# Designing a nanobody against ribosomal protein uL10

The target was uL10, a protein of the large ribosomal subunit, from Synergistota; the sequence used may represent a single domain. Its site spanned two helices and the segments following them. The binder was a 112-residue nanobody, numbered here sequentially rather than by an antibody scheme.

Target: MPTKAKEQSVEQLVEMLGRSDGVFICEYRGLTVKKMTDIRSRVRKAGGEMKVAKNTLMRLALQRVGMPTVDPYEQGPNVYVFAYGDVAAVAKALRDYSKEKGNEALIIKGGVMGKDLLNKDQVMAIADLPSKEVLIAQVVGTIAAPLRGLVTVLSGPARGLVTCLSQIKDKKENAA

Starting nanobody: EVQLVESGGGLVQAGGSLRLSCVASGIGANLEVMAWYRQPPGNERDWVATITRRGSGYADSVKGRFTVSRDNAKNTLYLQMNSLEPEDTATYYCWDNRRKIWGQGTLVTVSS

Modelled complex:
Amino acid sequence: MPTKAKEQSVEQLVEMLGRSDGVFICEYRGLTVKKMTDIRSRVRKAGGEMKVAKNTLMRLALQRVGMPTVDPYEQGPNVYVFAYGDVAAVAKALRDYSKEKGNEALIIKGGVMGKDLLNKDQVMAIADLPSKEVLIAQVVGTIAAPLRGLVTVLSGPARGLVTCLSQIKDKKENAA
Amino acid sequence: EVQLVESGGGLVQAGGSLRLSCVASGIGANLEVMAWYRQPPGNERDWVATITRRGSGYADSVKGRFTVSRDNAKNTLYLQMNSLEPEDTATYYCWDNRRKIWGQGTLVTVSS
Repeated sequence: MPTKAKEQSVEQLVEMLGRSDGVFICEYRGLTVKKMTDIRSRVRKAGGEMKVAKNTLMRLALQRVGMPTVDPYEQGPNVYVFAYGDVAAVAKALRDYSKEKGNEALIIKGGVMGKDLLNKDQVMAIADLPSKEVLIAQVVGTIAAPLRGLVTVLSGPARGLVTCLSQIKDKKENAA
Repeated sequence: EVQLVESGGGLVQAGGSLRLSCVASGIGANLEVMAWYRQPPGNERDWVATITRRGSGYADSVKGRFTVSRDNAKNTLYLQMNSLEPEDTATYYCWDNRRKIWGQGTLVTVSS
């Protein structure tokens, strides 16, 4: 059984997971406080939130909300990046930051989107997707094609967009 | 301010079923991240189940027997408890995770 302090930490992570549309896992060792503040600000502007958390507590939180655990990425300390709404914008902020000179210590390990565990390449592919608002408008307004295979085919940006929309439609039809 | 009111507790024979309800009321009430906890007599409060728009999770001791659900139109959280065992005897609390608010609890007693 978790202690009271660990339980409160798990409850906080559950709250963040419950509001998120995706979570990214990053290595942050080697970033200065100034660089950490900078990326935290950029993620916040993109509609996300960053939190350094113990991997064992994040595992419990993921299990409580029925999301996949992130076992392949639990080697070493992590910062977890929660995307509230615009998953692509948050992924783009992380990618762009990691590519700037002097920021190589921020390493994207992978992510979770829906019930799917993502590798690094899939997170990078998400960074090229249109904003969630554009995707939602296209899905709600006219798109009949199912969004099948989102996680397994996101390695190609253009193909990933078509597949993403297809899989969302399939999930809605199957749930009805 | 938001208030949570549980109902549906009572005495039930082992192997029986109960359905608990938790109604959220007040200005700004909504159900984003909600949970059930239980406090067995003389023990600490234990997590039972959580529901979010992303999914639901259950403590190992209740998996397969309990189901959490919600009706957002009525701001009501439910816990369907099947195949009840004497070890399920506890006061059951509704928890609003965002607002850090407990309900007052509803007692469930499972007799053998």

One target helix presented the acidic Glu7, Glu11 and Glu15 to the binder's framework Tyr37 and to Trp95, Asn97 and Arg98 of CDR3. At its end, target Gly18 lay against Val33 of CDR1 and Thr52 of CDR2. The CDR2 loop also reached target Arg19 to Asp21 and, around the second helix, Arg64, Val65 and Met67.

Every structure and binding effect described here came from computation, not experiment. Each mutant was built on, and compared with, the best design so far, called the reference.

## Phenylalanine in place of Val33, lysine in place of Arg54

In this binder, phenylalanine in place of Val33 with lysine in place of Arg54 sharply reduced predicted binding. Valine had rested on target Gly18, whereas the ring also spread onto Val14 and Glu15. Lys54 bonded to the target backbone at Leu17 and Ser20 but left Asp21. Binder Tyr37 lost its hydrogen bond to Glu7, and Trp95 and Asn97 lost contacts with Glu11, suggesting that the acidic helix sat less well.

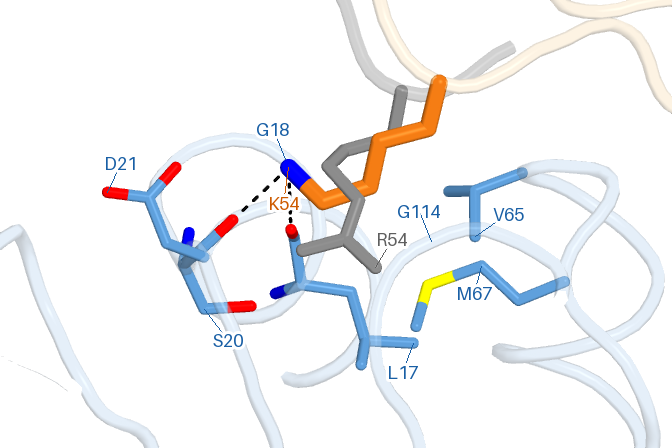
Lysine in place of Arg54 near target Leu17, Ser20, Asp21 and Met67, with the old side chain gray, the new one orange and target residues blue. Throughout, dashed lines are the polar contacts of just the one model drawn; the description keeps to bonds found in a majority of the models.

## Lysine in place of Arg54

Modelled engagement of the target by the mutant with only lysine in place of Arg54 persisted essentially unchanged. Arginine had bonded to the Ser20 backbone and lain against Asp21 and Met67; lysine traded these for a salt bridge with Asp21. The reference stayed, and this tolerance implicated the bulky Phe33, alone or in combination, in the preceding loss.

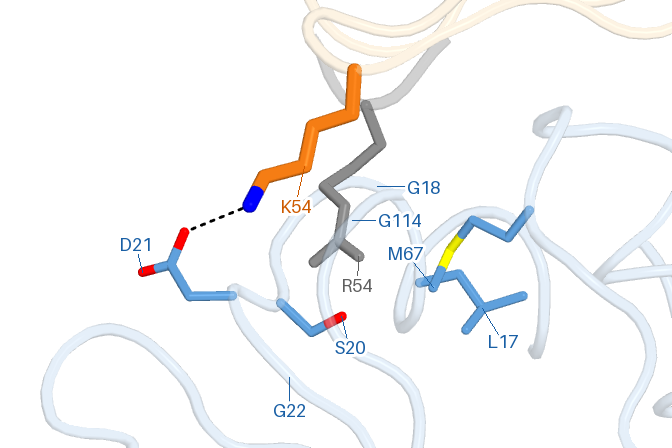
Lysine in place of Arg54 beside target Ser20, Asp21 and Met67.

## Leucine in place of Gly57

The complex bearing leucine in place of Gly57 was predicted to be far looser than the reference. This CDR2 glycine had formed a backbone-to-backbone hydrogen bond with target Arg64, and the mutant could not be placed reliably. Such a close approach probably left little room for a side chain.

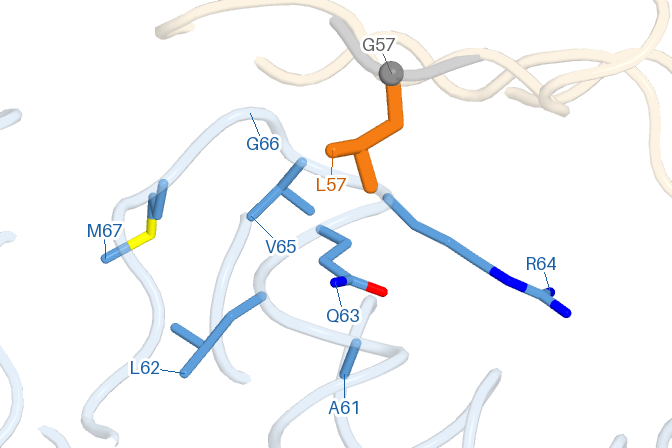
Leucine in place of Gly57, laid onto the earlier pose beside target Gln63 to Gly66.

## Lysine in place of Arg53, glycine in place of Ser56

Relative to the reference, lysine in place of Arg53 with glycine in place of Ser56 strengthened the predicted association. Lys53 preserved the salt bridge to target Asp21 but not arginine's hydrogen bond to the Arg19 backbone. Ser56 had only grazed target Arg64 to Gly66, and glycine brushed Gly66 alone. These contacts did not explain the gain, and neither replacement was tested separately. Both were carried into the new reference.

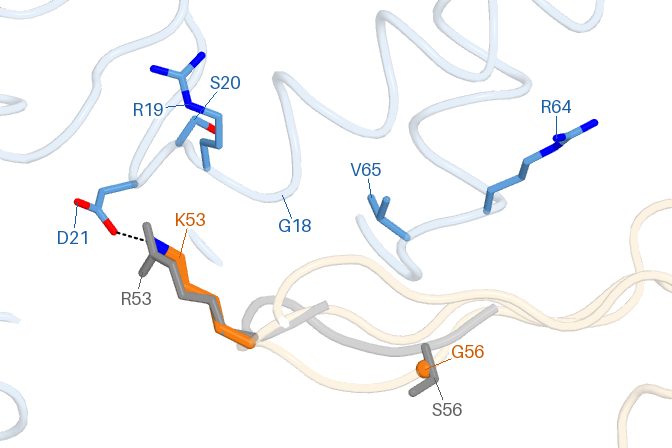
Lysine in place of Arg53 and glycine in place of Ser56, with target Arg19, Asp21, Arg64 and Val65.

## Leucine in place of Thr52, tryptophan in place of Asn97

According to the model, leucine in place of Thr52 with tryptophan in place of Asn97 greatly diminished binding. Thr52 had nestled against target Gly18 and Val65, while Asn97 had hydrogen-bonded to Glu15 and the Glu11 backbone. No dependable pose emerged. Both new side chains were larger, so either might have crowded the target.

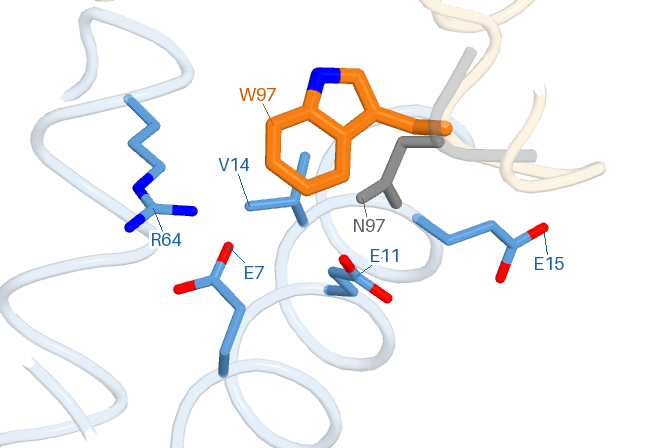
Tryptophan in place of Asn97 near target Glu11, Val14 and Glu15.

## Arginine in place of Asn97

Arginine in place of Asn97 severely reduced this binder's predicted binding. A positive charge might have seemed a natural partner for target Glu11 and Glu15, yet asparagine's hydrogen bonds gave way to an uncertain binding mode. The position probably lay too near the helix for so long a side chain.

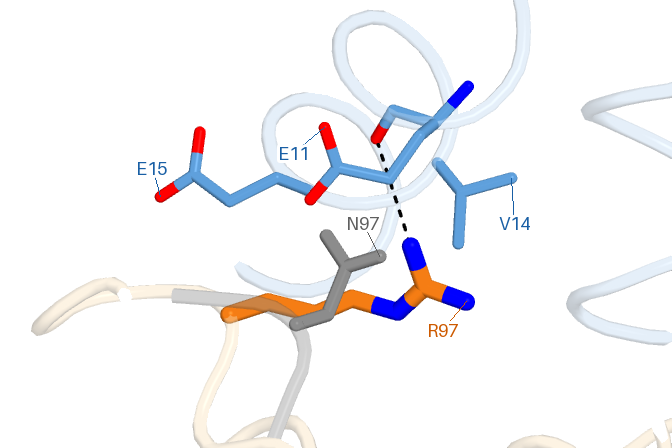
Arginine in place of Asn97 beside target Glu11, Val14 and Glu15.

## Tyrosine in place of Gly57

Computed engagement waned steeply with tyrosine in place of Gly57. In this reference the glycine only skimmed target Gln63 to Gly66, but the mutant had no convincing pose. As with leucine, the likely problem was lack of space: light contact did not imply room to grow.

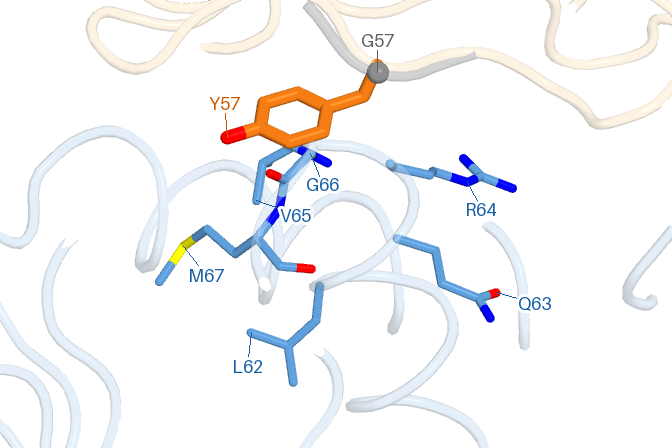
Tyrosine in place of Gly57, superimposed on the earlier pose near target Gln63 to Gly66.

## Leucine in place of Thr52 and of Arg98

With leucine in place of both Thr52 and Arg98, the predicted complex was much looser than the reference. Thr52 had covered target Gly18 and Val65, and Arg98 had lain along Glu15, bonding to it through its own backbone. The model settled on no clear arrangement. Leu52 had now featured in two large losses, but removing a positive charge beside the acidic helix could also have mattered.

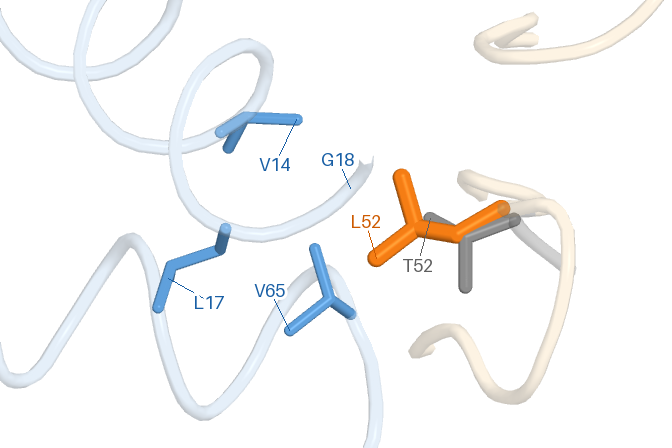
Leucine in place of Thr52, laid onto the earlier pose near target Gly18 and Val65.

## Glutamine in place of Gly56, lysine in place of Asn97

Glutamine in place of Gly56 with lysine in place of Asn97 greatly weakened the modelled association. Gln56 gained a backbone hydrogen bond with target Val65, and Lys97 exchanged asparagine's hydrogen bonds for a salt bridge to Glu11 and packing against Val14 and Glu15. However, binder Thr52 left Val65, Trp95 left Glu11, and Arg98 lost its bond to Glu15. The new contacts apparently did not repay that disruption. The arginine result cast suspicion on Lys97 without clearing Gln56.

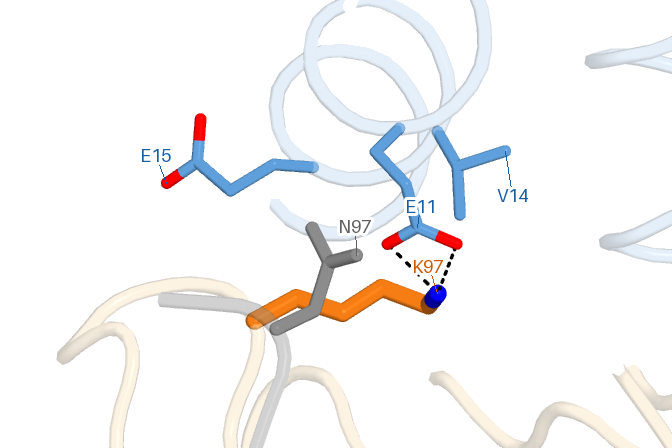
Lysine in place of Asn97 with target Glu11, Val14 and Glu15.

## Histidine in place of Arg54, leucine in place of Asn97

The model indicated that histidine in place of Arg54 with leucine in place of Asn97 enhanced binding. His54 retained arginine's hydrogen bonds to the target backbone at Leu17 and Ser20, adding contact with Met67 and a bond from its own backbone to Lys115. Leu97 gave up asparagine's hydrogen bonds and lay across Glu11, Val14 and Glu15, where valine and the glutamates' carbon stems plausibly offered a nonpolar patch.

Binder Val33 also reached Val14, Tyr37 packed against Glu7 and Trp95 bonded to Glu11, although Arg98 lost its bond to Glu15. The credit could not be divided, and the pair entered the reference together.

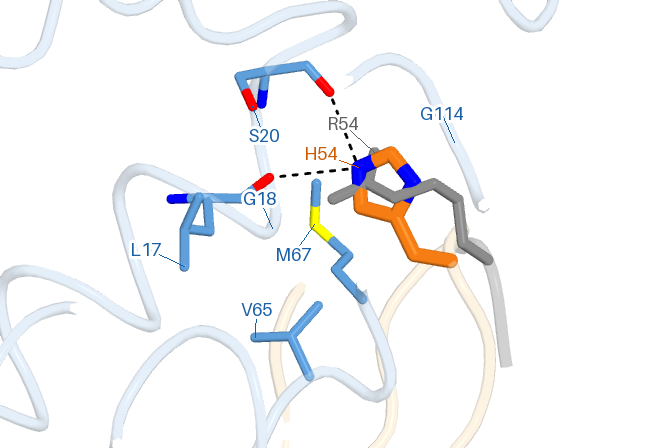
Histidine in place of Arg54 among target Leu17, Ser20 and Met67.

## Tyrosine in place of Trp95

Tyrosine in place of Trp95 did not appreciably alter predicted binding. It kept the hydrogen bond to target Glu11 but not the packing, and binder Tyr37 stopped packing against Glu7. Either polar aromatic seemed adequate, and tryptophan stayed.

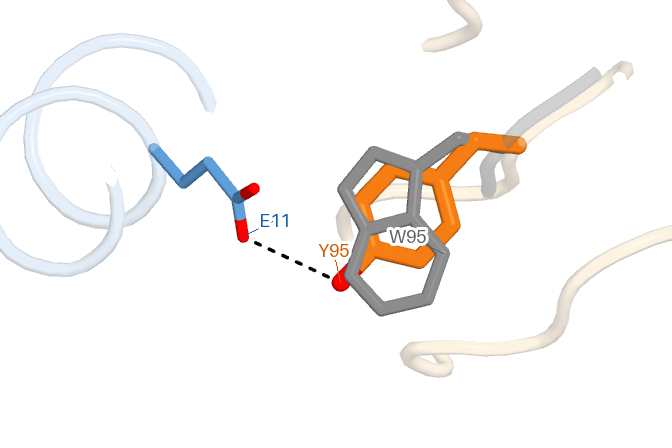
Tyrosine in place of Trp95 beside target Glu11.

## Leucine in place of Gly57, isoleucine in place of Leu97

Predicted engagement fell steeply with leucine in place of Gly57 and isoleucine in place of Leu97. Leu57 met target Val65 at the expense of the backbone bond with Arg64, and Ile97 kept Glu11 and Glu15 but missed Val14. The nanobody shifted, parting its Val33 from Val14 and its His54 from Leu17. Because Leu57 alone had caused a large loss, this said little about isoleucine.

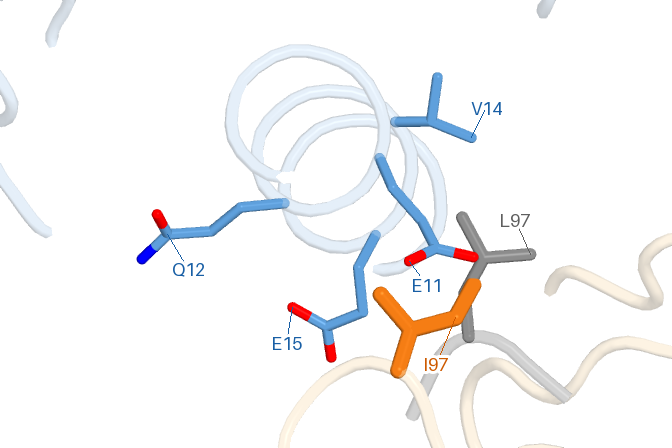
Isoleucine in place of Leu97 near target Glu11, Val14 and Glu15.

## Methionine in place of Glu32

The complex bearing methionine in place of Glu32 was likely no different from the reference. This CDR1 glutamate had only brushed target Arg19, and methionine made no lasting contact. The position appeared peripheral, and the replacement was not kept.

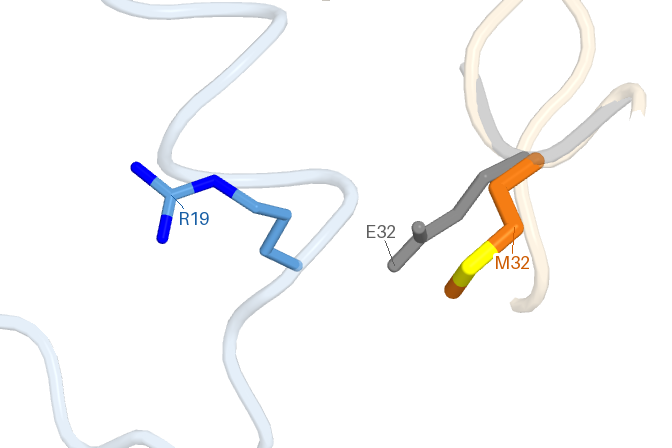
Methionine in place of Glu32 near target Arg19.

## Asparagine in place of Thr52

Asparagine in place of Thr52 left the computed association about the same. Threonine in this reference rested on target Gly18; asparagine did too, while also touching Val65 and bonding to its backbone. Binder Gly56 gained a backbone bond with Val65, and Arg98 left Arg19. A compact polar residue seemed to fit, but the extra bonds brought no advantage, so threonine remained.

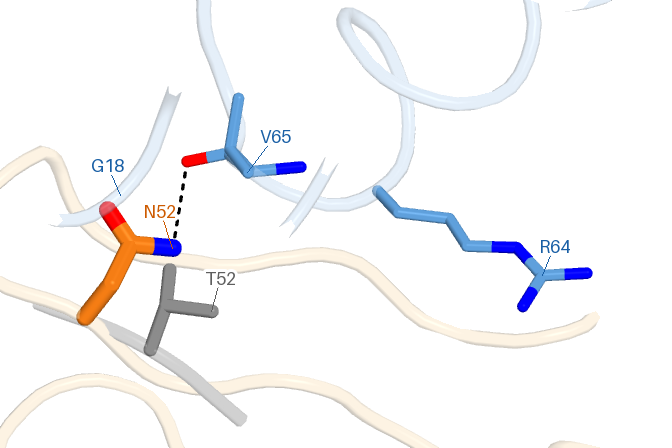
Asparagine in place of Thr52 with target Gly18, Arg64 and Val65.

## Aspartate in place of Val33, leucine in place of His54

In the model, aspartate in place of Val33 with leucine in place of His54 strongly diminished binding. Asp33 abandoned target Val14 and scarcely reached Gly18. Leu54 retained Met67 and Lys115, but its side chain could not hydrogen-bond to the Leu17 and Ser20 backbone. The binder moved, and its Tyr37 lost contacts with Glu7 and Glu11. A negative charge near the acidic helix, the missing bonds, or both could have been responsible.

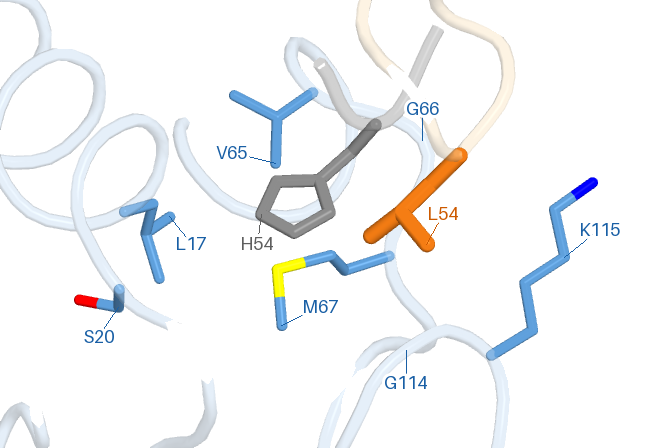
Leucine in place of His54 near target Leu17, Ser20, Met67 and Lys115.

## Threonine in place of Gly56

Threonine in place of Gly56 boosted predicted binding. Like glycine, it touched the target only lightly, here along Gln63 to Gly66. The changes lay elsewhere: binder Gly55 formed a backbone bond with Val65, Thr50 met Arg64 and framework Asp46 met Met1, while Lys53 and Trp95 lost hydrogen bonds to Arg19 and Glu11, respectively. The branched side chain may have helped indirectly by shaping CDR2. This mutant became the reference.

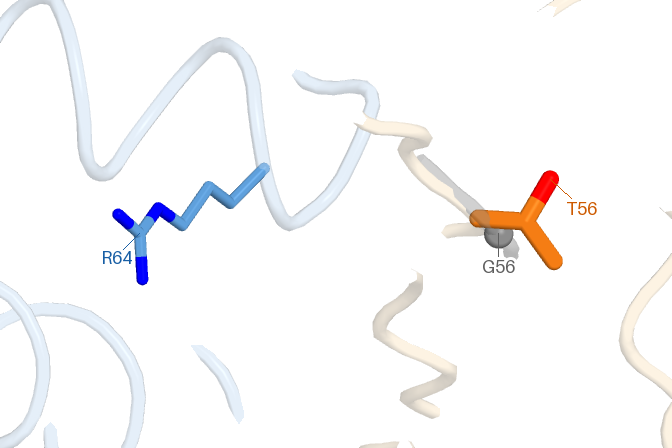
Threonine in place of Gly56 near target Arg64.

## The resulting design

The best design carried Lys53, His54, Thr56 and Leu97. Its predicted binding was far better than that of the starting nanobody, and its interface was modelled with confidence.

Final nanobody: EVQLVESGGGLVQAGGSLRLSCVASGIGANLEVMAWYRQPPGNERDWVATITKHGTGYADSVKGRFTVSRDNAKNTLYLQMNSLEPEDTATYYCWDLRRKIWGQGTLVTVSS

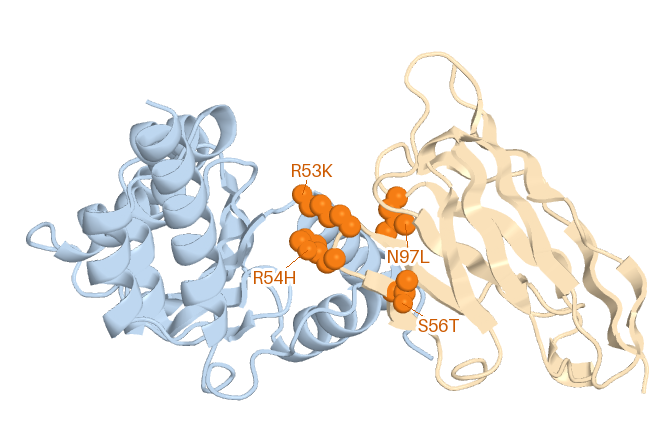
The whole final complex, with the target pale blue, the binder pale orange and side chains that differ from the start as orange spheres.

## What the target wanted from a binder

Along the acidic helix, the predictions favored polar aromatics: binder Tyr37 against target Glu7 and Glu11, and tryptophan or tyrosine at 95. Binder Val33 and Leu97 supplied modest nonpolar side chains over target Val14, and Arg98 paired with Glu15. Charge matching alone was a poor guide, since arginine at 97 was heavily penalized.

In CDR2, the favored arrangement had threonine or asparagine at 52, a basic residue at 53 for target Asp21, and a hydrogen-bonding side chain at 54, with histidine reaching the Leu17 and Ser20 backbone. Threonine was preferred to glycine at 56, and Gly57 allowed backbone pairing with target Arg64.

The clearest things to avoid were bulk at binder position 57 and arginine at 97. Phenylalanine or aspartate at 33, leucine at 52 or 54, and tryptophan or lysine at 97 were also suspect, although their predicted losses came only in combination with other replacements.